User: A lysine on a helix of this target, a DUF2958 domain-containing protein from Alphaproteobacteria, is ringed by acidic side chains from an antibody Fv. How does the rest of the interface look?

Target: MPQKLITKAIAGKLISNWDKDGDITPPVARIVSPVGGATWLLLCAKPEDPDIMFGLCDLGMGEPELGYVSLAELKAIRVPVRVRFGNENRKLGELPLERDLYFEATHPLMVYWQAAKDAGRIIEYPDKLKAAAAKLAESAGD

Starting Fv: VH: EVQLQESGAELMKPGASVKISCKATGYNITDYYTEWIKQRPGHSLEWIGEIYLGDNITYYNEKVKGKVTFTADASSNTAYMQLSSLTSEDSAVYYCARGDFVMEYWGQGTTLTVSS VL: DIELTQSPATLSVTPGDSVSLSCRASQSLDGNVHWYQQKSHESPRLLIKYIRVSESGIPSRFSGSGSGTDFTLSINSVETEDFGVYFCQQDDGDGSTFGGGTKLDIK

Folding the sequences together gives this model.
Amino acid sequence: MPQKLITKAIAGKLISNWDKDGDITPPVARIVSPVGGATWLLLCAKPEDPDIMFGLCDLGMGEPELGYVSLAELKAIRVPVRVRFGNENRKLGELPLERDLYFEATHPLMVYWQAAKDAGRIIEYPDKLKAAAAKLAESAGD
Amino acid sequence: EVQLQESGAELMKPGASVKISCKATGYNITDYYTEWIKQRPGHSLEWIGEIYLGDNITYYNEKVKGKVTFTADASSNTAYMQLSSLTSEDSAVYYCARGDFVMEYWGQGTTLTVSS
Amino acid sequence: DIELTQSPATLSVTPGDSVSLSCRASQSLDGNVHWYQQKSHESPRLLIKYIRVSESGIPSRFSGSGSGTDFTLSINSVETEDFGVYFCQQDDGDGSTFGGGTKLDIK
């Protein structure tokens, strides 16, 4: 049975986070492409129009960034599945994005963003997140 | 203009099956969840479940698993709910609604009466 | 399962009165709490979404508030078209549930 990309329960958490500070608020959901490196860490959604979401976005092209993303656009993404047959790069089909069913955020969104900036991609290794958190604490002291 | 038109009232015998339709106009059902809600006389609203045709996603209230099946047809822009093994407790008004997190638009309701 | 308890079950008022309708959850909820109005022989209508956000076209006399386990729909200066049943709904946790409803009746 395929899973919903965003459940109503997750939408409620996203909406409750709209007015919260990303420096202390962890992301609620991790959305991934099943092929390639695209990843989204979603923090909040606009209560008046929850299609408008905000989070850390990484399209797998070395430029992770904070930004707004449309839920309808995420739902509509189809990622081609390709294989090589000799000299040909043949499309076998398409897959939708998936929600990471086991995601549990360990840090606020801004820690994930600092770690992603340092790495050029979203990174979730504990030692990298701990280093990013320490770096942010030093900057706040300035 | 967004509208949801449900099929007409049904009078059924215990043990039978019935299929209620919900035809959408003003939007494409593949872009939205279709919600199903039951209301027995003198009772509150009861969420039955939802279907999202775009990814063939269905979720059922655990209390109705095995009783209810959702389907949809993109070419006719119509969602369906089938109830099986009908009992008198299935007598109710059944609503469909368009919902992506909230139920903004509702059908007019289908009255199902199950009597022996 | 999350239970929503609405109180009172019936509230009799005169047009012009201001009223508050209560919805209490069996456990703490996030922002996914909504309010619907159902008039006699009609389908439900969404009034308030996400605790306090009015749906388009809803009169300003309706407002929502609350957090945790306690949520309130307020109607300032009730009008004759407001009589009917009001339901709260939640969708945090294991599926969606509705409260038992509060009937707003003319005194």

Model: All structures here are models, so every effect on binding is a prediction, not a measurement. Numbering is sequential along each chain. That lysine, target K8, forms salt bridges with VH E35, VH E50 and VL D91. Around it, the target presents lysines K4, K13 and K75, nonpolar I6, A11, I15 and L71, and a loop carrying P47, E48, P50 and D51.

User: With this design as the reference, what does VH F101L + VL D30Q do? F101, in CDR-H3, packs against target I6, K8, A11, P50 and L71, while D30, in CDR-L1, touches K13.

Model: The pair is predicted to be neutral, so the reference stays. L101 keeps A11, P50 and L71 but loses I6 and K8, and Q30 has no steady contact. A smaller hydrophobe seems tolerable at 101, though neither mutation is tested alone.

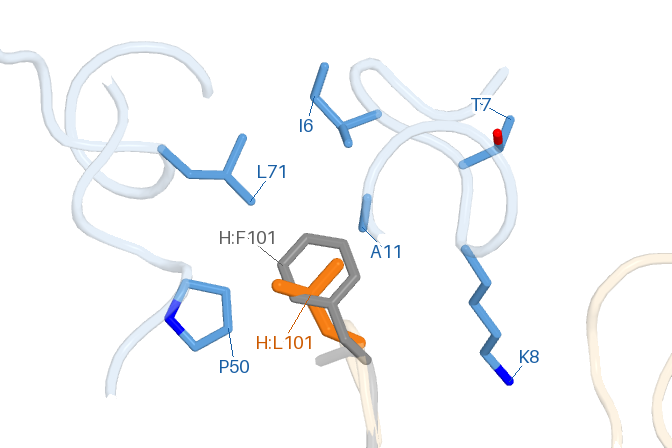
VH F101L with target I6, K8, A11, P50 and L71, showing the old side chain in gray, the new in orange and target residues in blue. Each close-up shows one of several predicted models, with close polar atoms joined by dashes; a bond that most other predictions lack is treated as absent in the text.

User: What about VH F101Q, in that same largely nonpolar patch?

Model: This variant is a poorer predicted binder, with no reliable docking arrangement. A polar amide is probably ill suited to burial among those side chains.

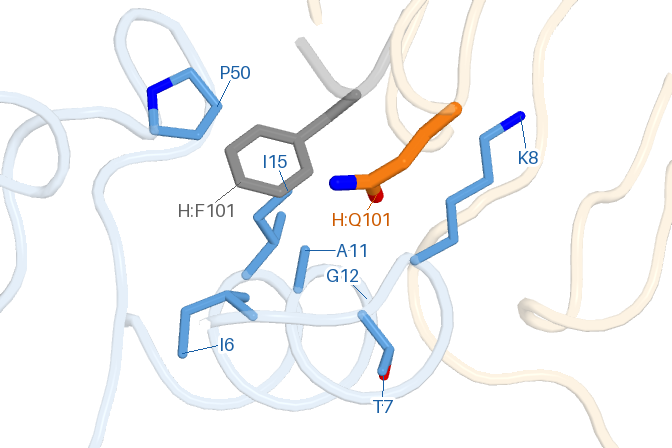
VH F101Q with target I6, K8, A11, I15 and P50.

User: VH Y33, in CDR-H1, rests against target K4. How does Y33F fare?

Model: It is predicted to be deleterious, and the complex cannot be modeled with confidence. Only the hydroxyl is removed, which suggests that a polar group is useful beside this lysine.

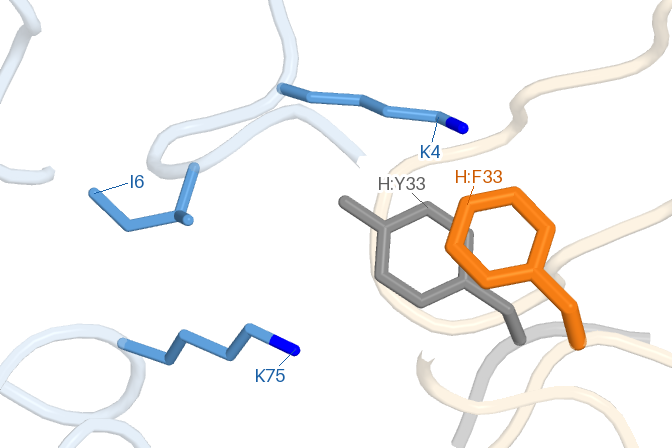
VH Y33F with target K4, I6 and K75.

User: And VH F101H, putting another ring against target I6, K8, A11, P50 and L71?

Model: Histidine also gives a poorer predicted binder with an uncertain pose. Taken with leucine and glutamine, this suggests that hydrophobicity matters more than aromaticity here.

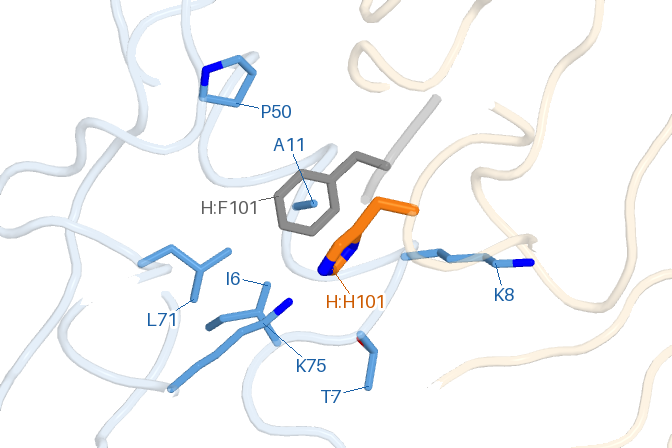
VH F101H with target I6, K8, A11, P50 and L71.

User: What if VH Y33D replaces the tyrosine lying against target K4?

Model: The variant is a better predicted binder and becomes the reference. D33 forms a salt bridge with K4. This lysine-rich area plausibly rewards a negative charge more than the packing of a ring.

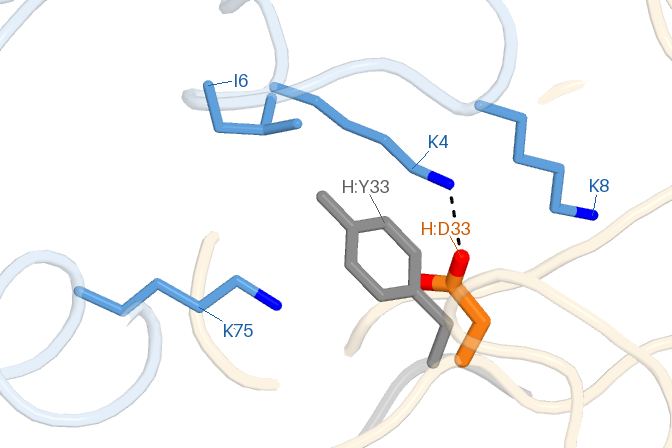
VH Y33D with target K4, I6, K8 and K75.

User: VL G31, in CDR-L1, only grazes target G12. What happens with G31A?

Model: This mutation is predicted to be beneficial and joins VH Y33D in the reference. A31 packs against G12. A glycine leaves the helix surface open, and the added methyl group probably fills that space.

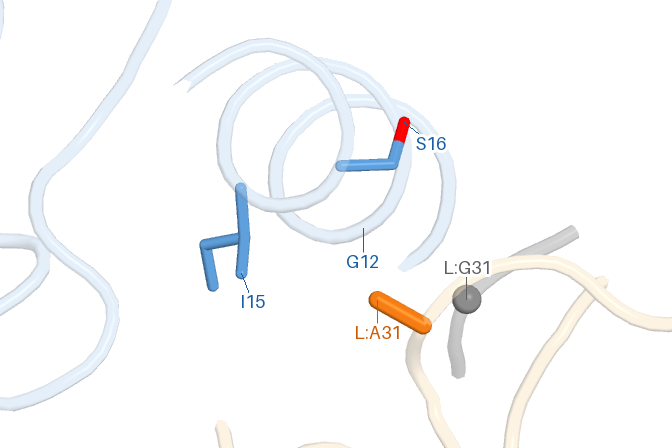
VL G31A with target G12, I15 and S16.

User: VL Y50, in CDR-L2, lies against target I15 and P50. How about Y50E?

Model: The result is a much poorer predicted binder, lacking a dependable pose. Glutamate likely fails because it trades a ring for a charge against nonpolar residues, close to a loop that is already acidic.

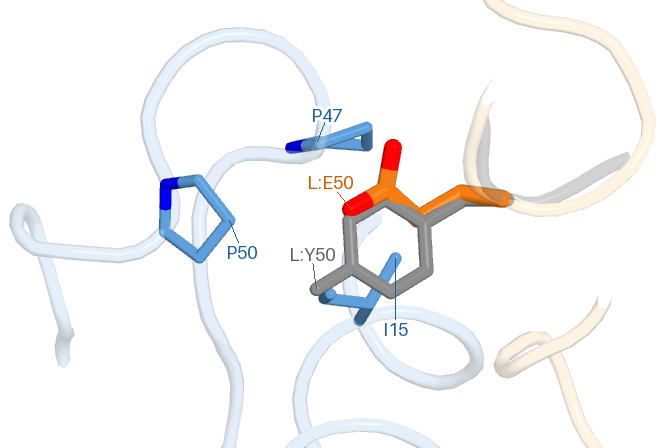
VL Y50E with target I15, P47 and P50.

User: Does VL R52K matter? That CDR-L2 arginine makes no lasting contact with the target.

Model: The swap is predicted to be neutral and is not kept. The lysine makes no lasting contact either, and the charge is unchanged.

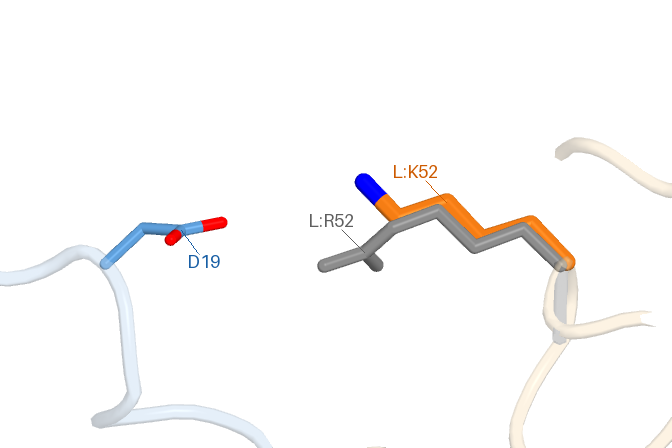
VL R52K with target D19.

User: What does VL Y50H do in place of the tyrosine on target I15 and P50?

Model: It is predicted to be neutral, leaving the reference unchanged. H50 holds I15 but not P50. VL K49 loses its hydrogen bond to the target E48 backbone, while VL D30 gains packing on G12 and K13 and a salt bridge to K13. These shifts may offset each other, and a mostly uncharged ring seems sufficient against I15.

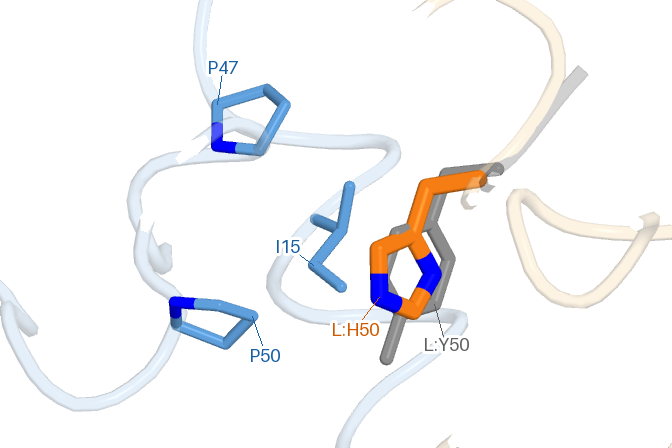
VL Y50H with target I15, P47 and P50.

User: In the reference, VL D30 now only brushes target K13. What about D30N?

Model: The variant is about as good a predicted binder and is not adopted. N30 also just brushes K13, and VL N32 gains a hydrogen bond to the target G12 backbone. The charge at 30 appears dispensable.

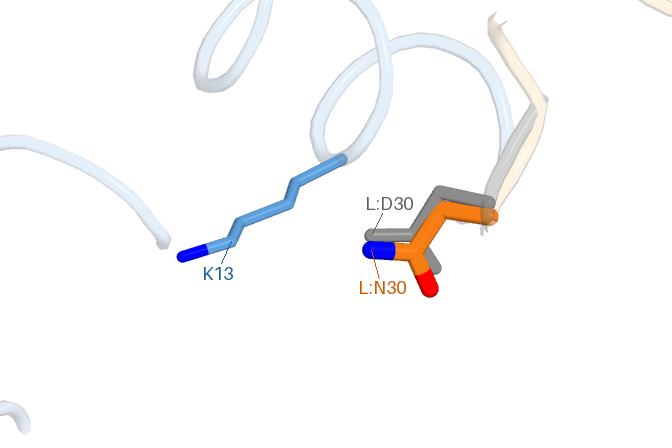
VL D30N with target K13.

User: And VH D33Y, exchanging the aspartate paired with target K4 for the original tyrosine?

Model: Reverting is predicted to be deleterious, so D33 stays. Y33 packs on K4 again but cannot form the salt bridge. The preference for aspartate thus holds with VL A31 present.

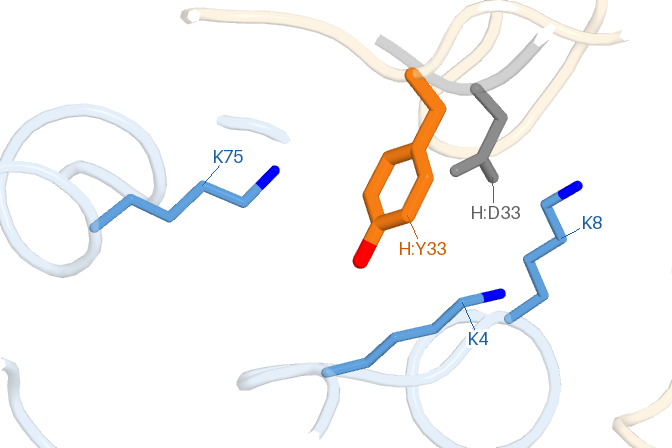
VH D33Y with target K4, K8 and K75.

User: How does VH G99S + VL V53I compare? G99, in CDR-H3, has only a glancing contact with target K8, and V53, in CDR-L2, packs on P47 and E48.

Model: Together they are predicted to be neutral, and neither is retained. S99 still hardly reaches K8, and I53 keeps valine's contacts. The VH D100 salt bridge to target K75 and the VL K49 hydrogen bond to E48 both disappear, without an evident net cost.

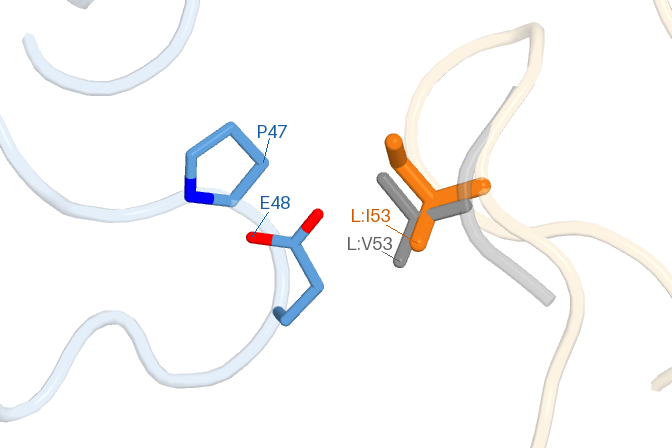
VL V53I with target P47 and E48.

User: What about VL V53L alone, on the valine touching target P47 and E48?

Model: Leucine makes a poorer predicted binder. L53 keeps P47 but loses E48, and the VL K49 hydrogen bond goes too. That bond also vanishes in neutral variants, so shape is the likelier cause: valine and isoleucine branch close to the backbone and may fit this loop better.

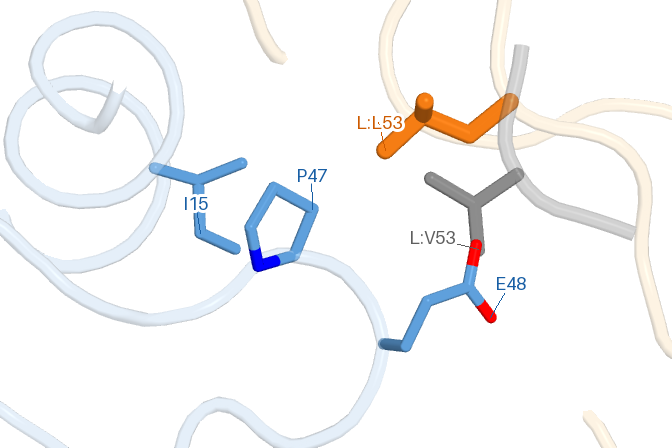
VL V53L with target I15, P47 and E48.

User: VH D100, in CDR-H3, forms a salt bridge with target K75. What does D100Q do?

Model: This is predicted to be neutral, and the reference stands. Q100 packs on target L71 instead. Either the salt bridge contributes little or the new packing compensates.

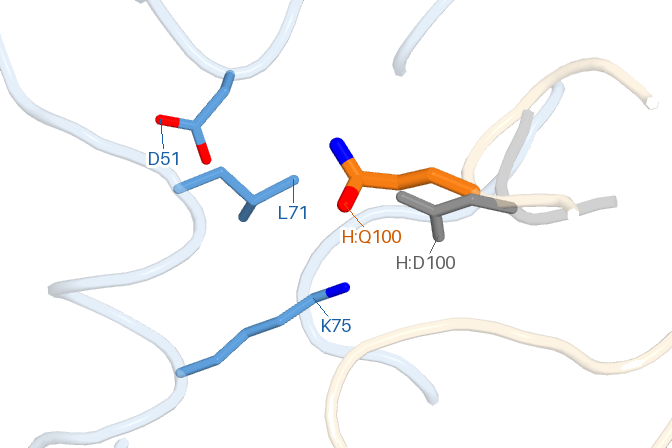
VH D100Q with target D51, L71 and K75.

User: VL D91, in CDR-L3, packs against target K8 in the reference. How does D91Y fare?

Model: The predicted effect is neutral, so it is not carried forward. Y91 also packs on K8. VH D33 gains a salt bridge to K8, VL D30 packs on G12, and the VL A31 backbone hydrogen-bonds to S16. Meanwhile VH I57 loses target P2 and VL K49 loses its hydrogen bond. The interface seems to accommodate the ring by rearranging.

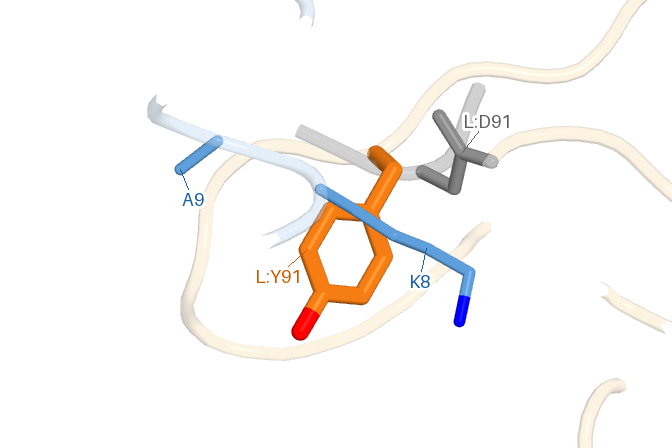
VL D91Y with target K8 and A9.

User: What about VH D100Y + VL D92K? D100 pairs with target K75, and D92, in CDR-L3, scarcely reaches A9.

Model: This variant is a much better predicted binder and becomes the reference. Y100 packs on target D51 and L71 and hydrogen-bonds to D51 and the A72 backbone, while K92 remains marginal at A9. VH F101 gains T7 and VL D30 packs on K13, though VL Y50 loses P50.

Tyrosine's ring and hydroxyl suit this mix of nonpolar and polar partners, making it the plausible source of the gain. Neither mutation is isolated, however, and the charge reversal at 92 could contribute.

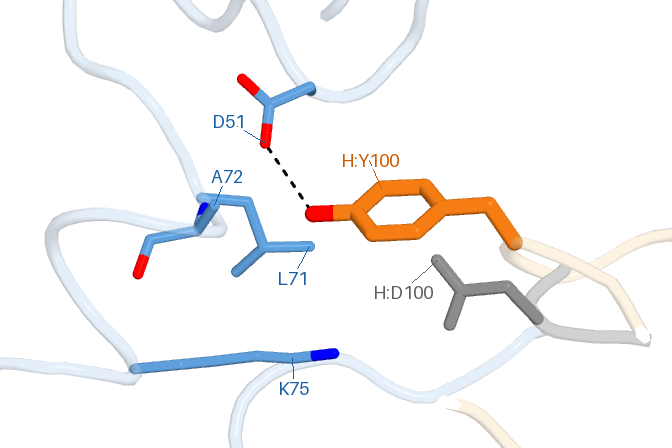
VH D100Y with target D51, L71, A72 and K75.

User: With that reference, what does VL D91Y do? D91 still packs on target K8.

Model: Here it is predicted to be strongly deleterious and is rejected. Y91 packs on K8, VH D33 again gains a salt bridge to K8, and VL D30 and N32 pack on G12. Lost are the contacts of VH F101 with T7, VL D30 with K13 and VL A31 with G12. The ring may disturb the fit reached with VH Y100 and VL K92, although the contacts do not fully explain so large a drop.

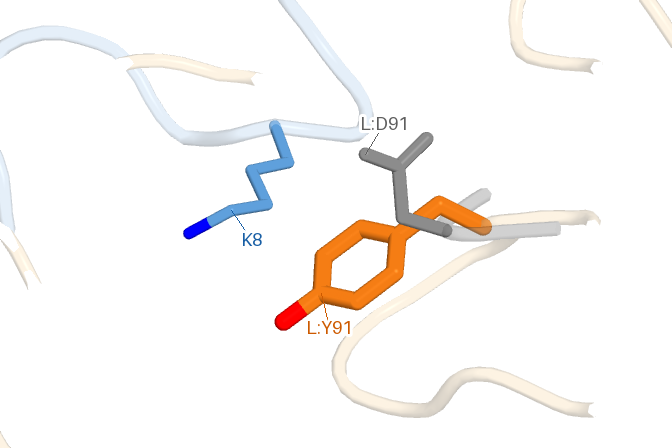
VL D91Y with target K8.

User: Which design is best overall?

Model: The one carrying VH Y33D + VH D100Y + VL G31A + VL D92K. It is a much better predicted binder than the start, with a confidently modeled interface.

Its sequence: VH: EVQLQESGAELMKPGASVKISCKATGYNITDYDTEWIKQRPGHSLEWIGEIYLGDNITYYNEKVKGKVTFTADASSNTAYMQLSSLTSEDSAVYYCARGYFVMEYWGQGTTLTVSS VL: DIELTQSPATLSVTPGDSVSLSCRASQSLDANVHWYQQKSHESPRLLIKYIRVSESGIPSRFSGSGSGTDFTLSINSVETEDFGVYFCQQDKGDGSTFGGGTKLDIK

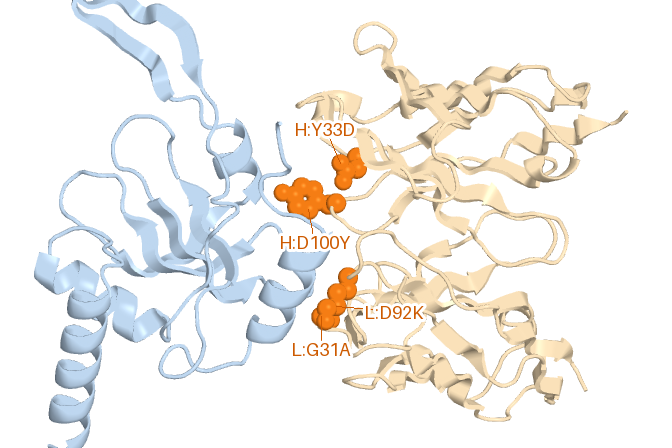
The final complex, with the target in pale blue, the Fv in pale orange and side chains that differ from the start as orange spheres.

User: What does this target want from a binder?

Model: The predictions favor acidic side chains facing target K4 and K8: aspartate at VH 33, alongside VH E35 and E50, which form salt bridges but are never varied. They favor a hydrophobe such as phenylalanine at VH 101, against I6, A11, P50 and L71. Tyrosine at VH 100, reaching D51, L71 and A72, is favored in combination with VL K92.

On VL, they favor alanine at 31 against target G12, tyrosine or histidine at 50 against I15, and valine or perhaps isoleucine at 53 against P47 and E48. VL 30 and 52 tolerate the modest changes tried.

They argue against glutamine or histidine at VH 101, phenylalanine or tyrosine at VH 33, glutamate at VL 50 and leucine at VL 53. Tyrosine at VL 91 is also disfavored once VH Y100 and VL K92 are in place.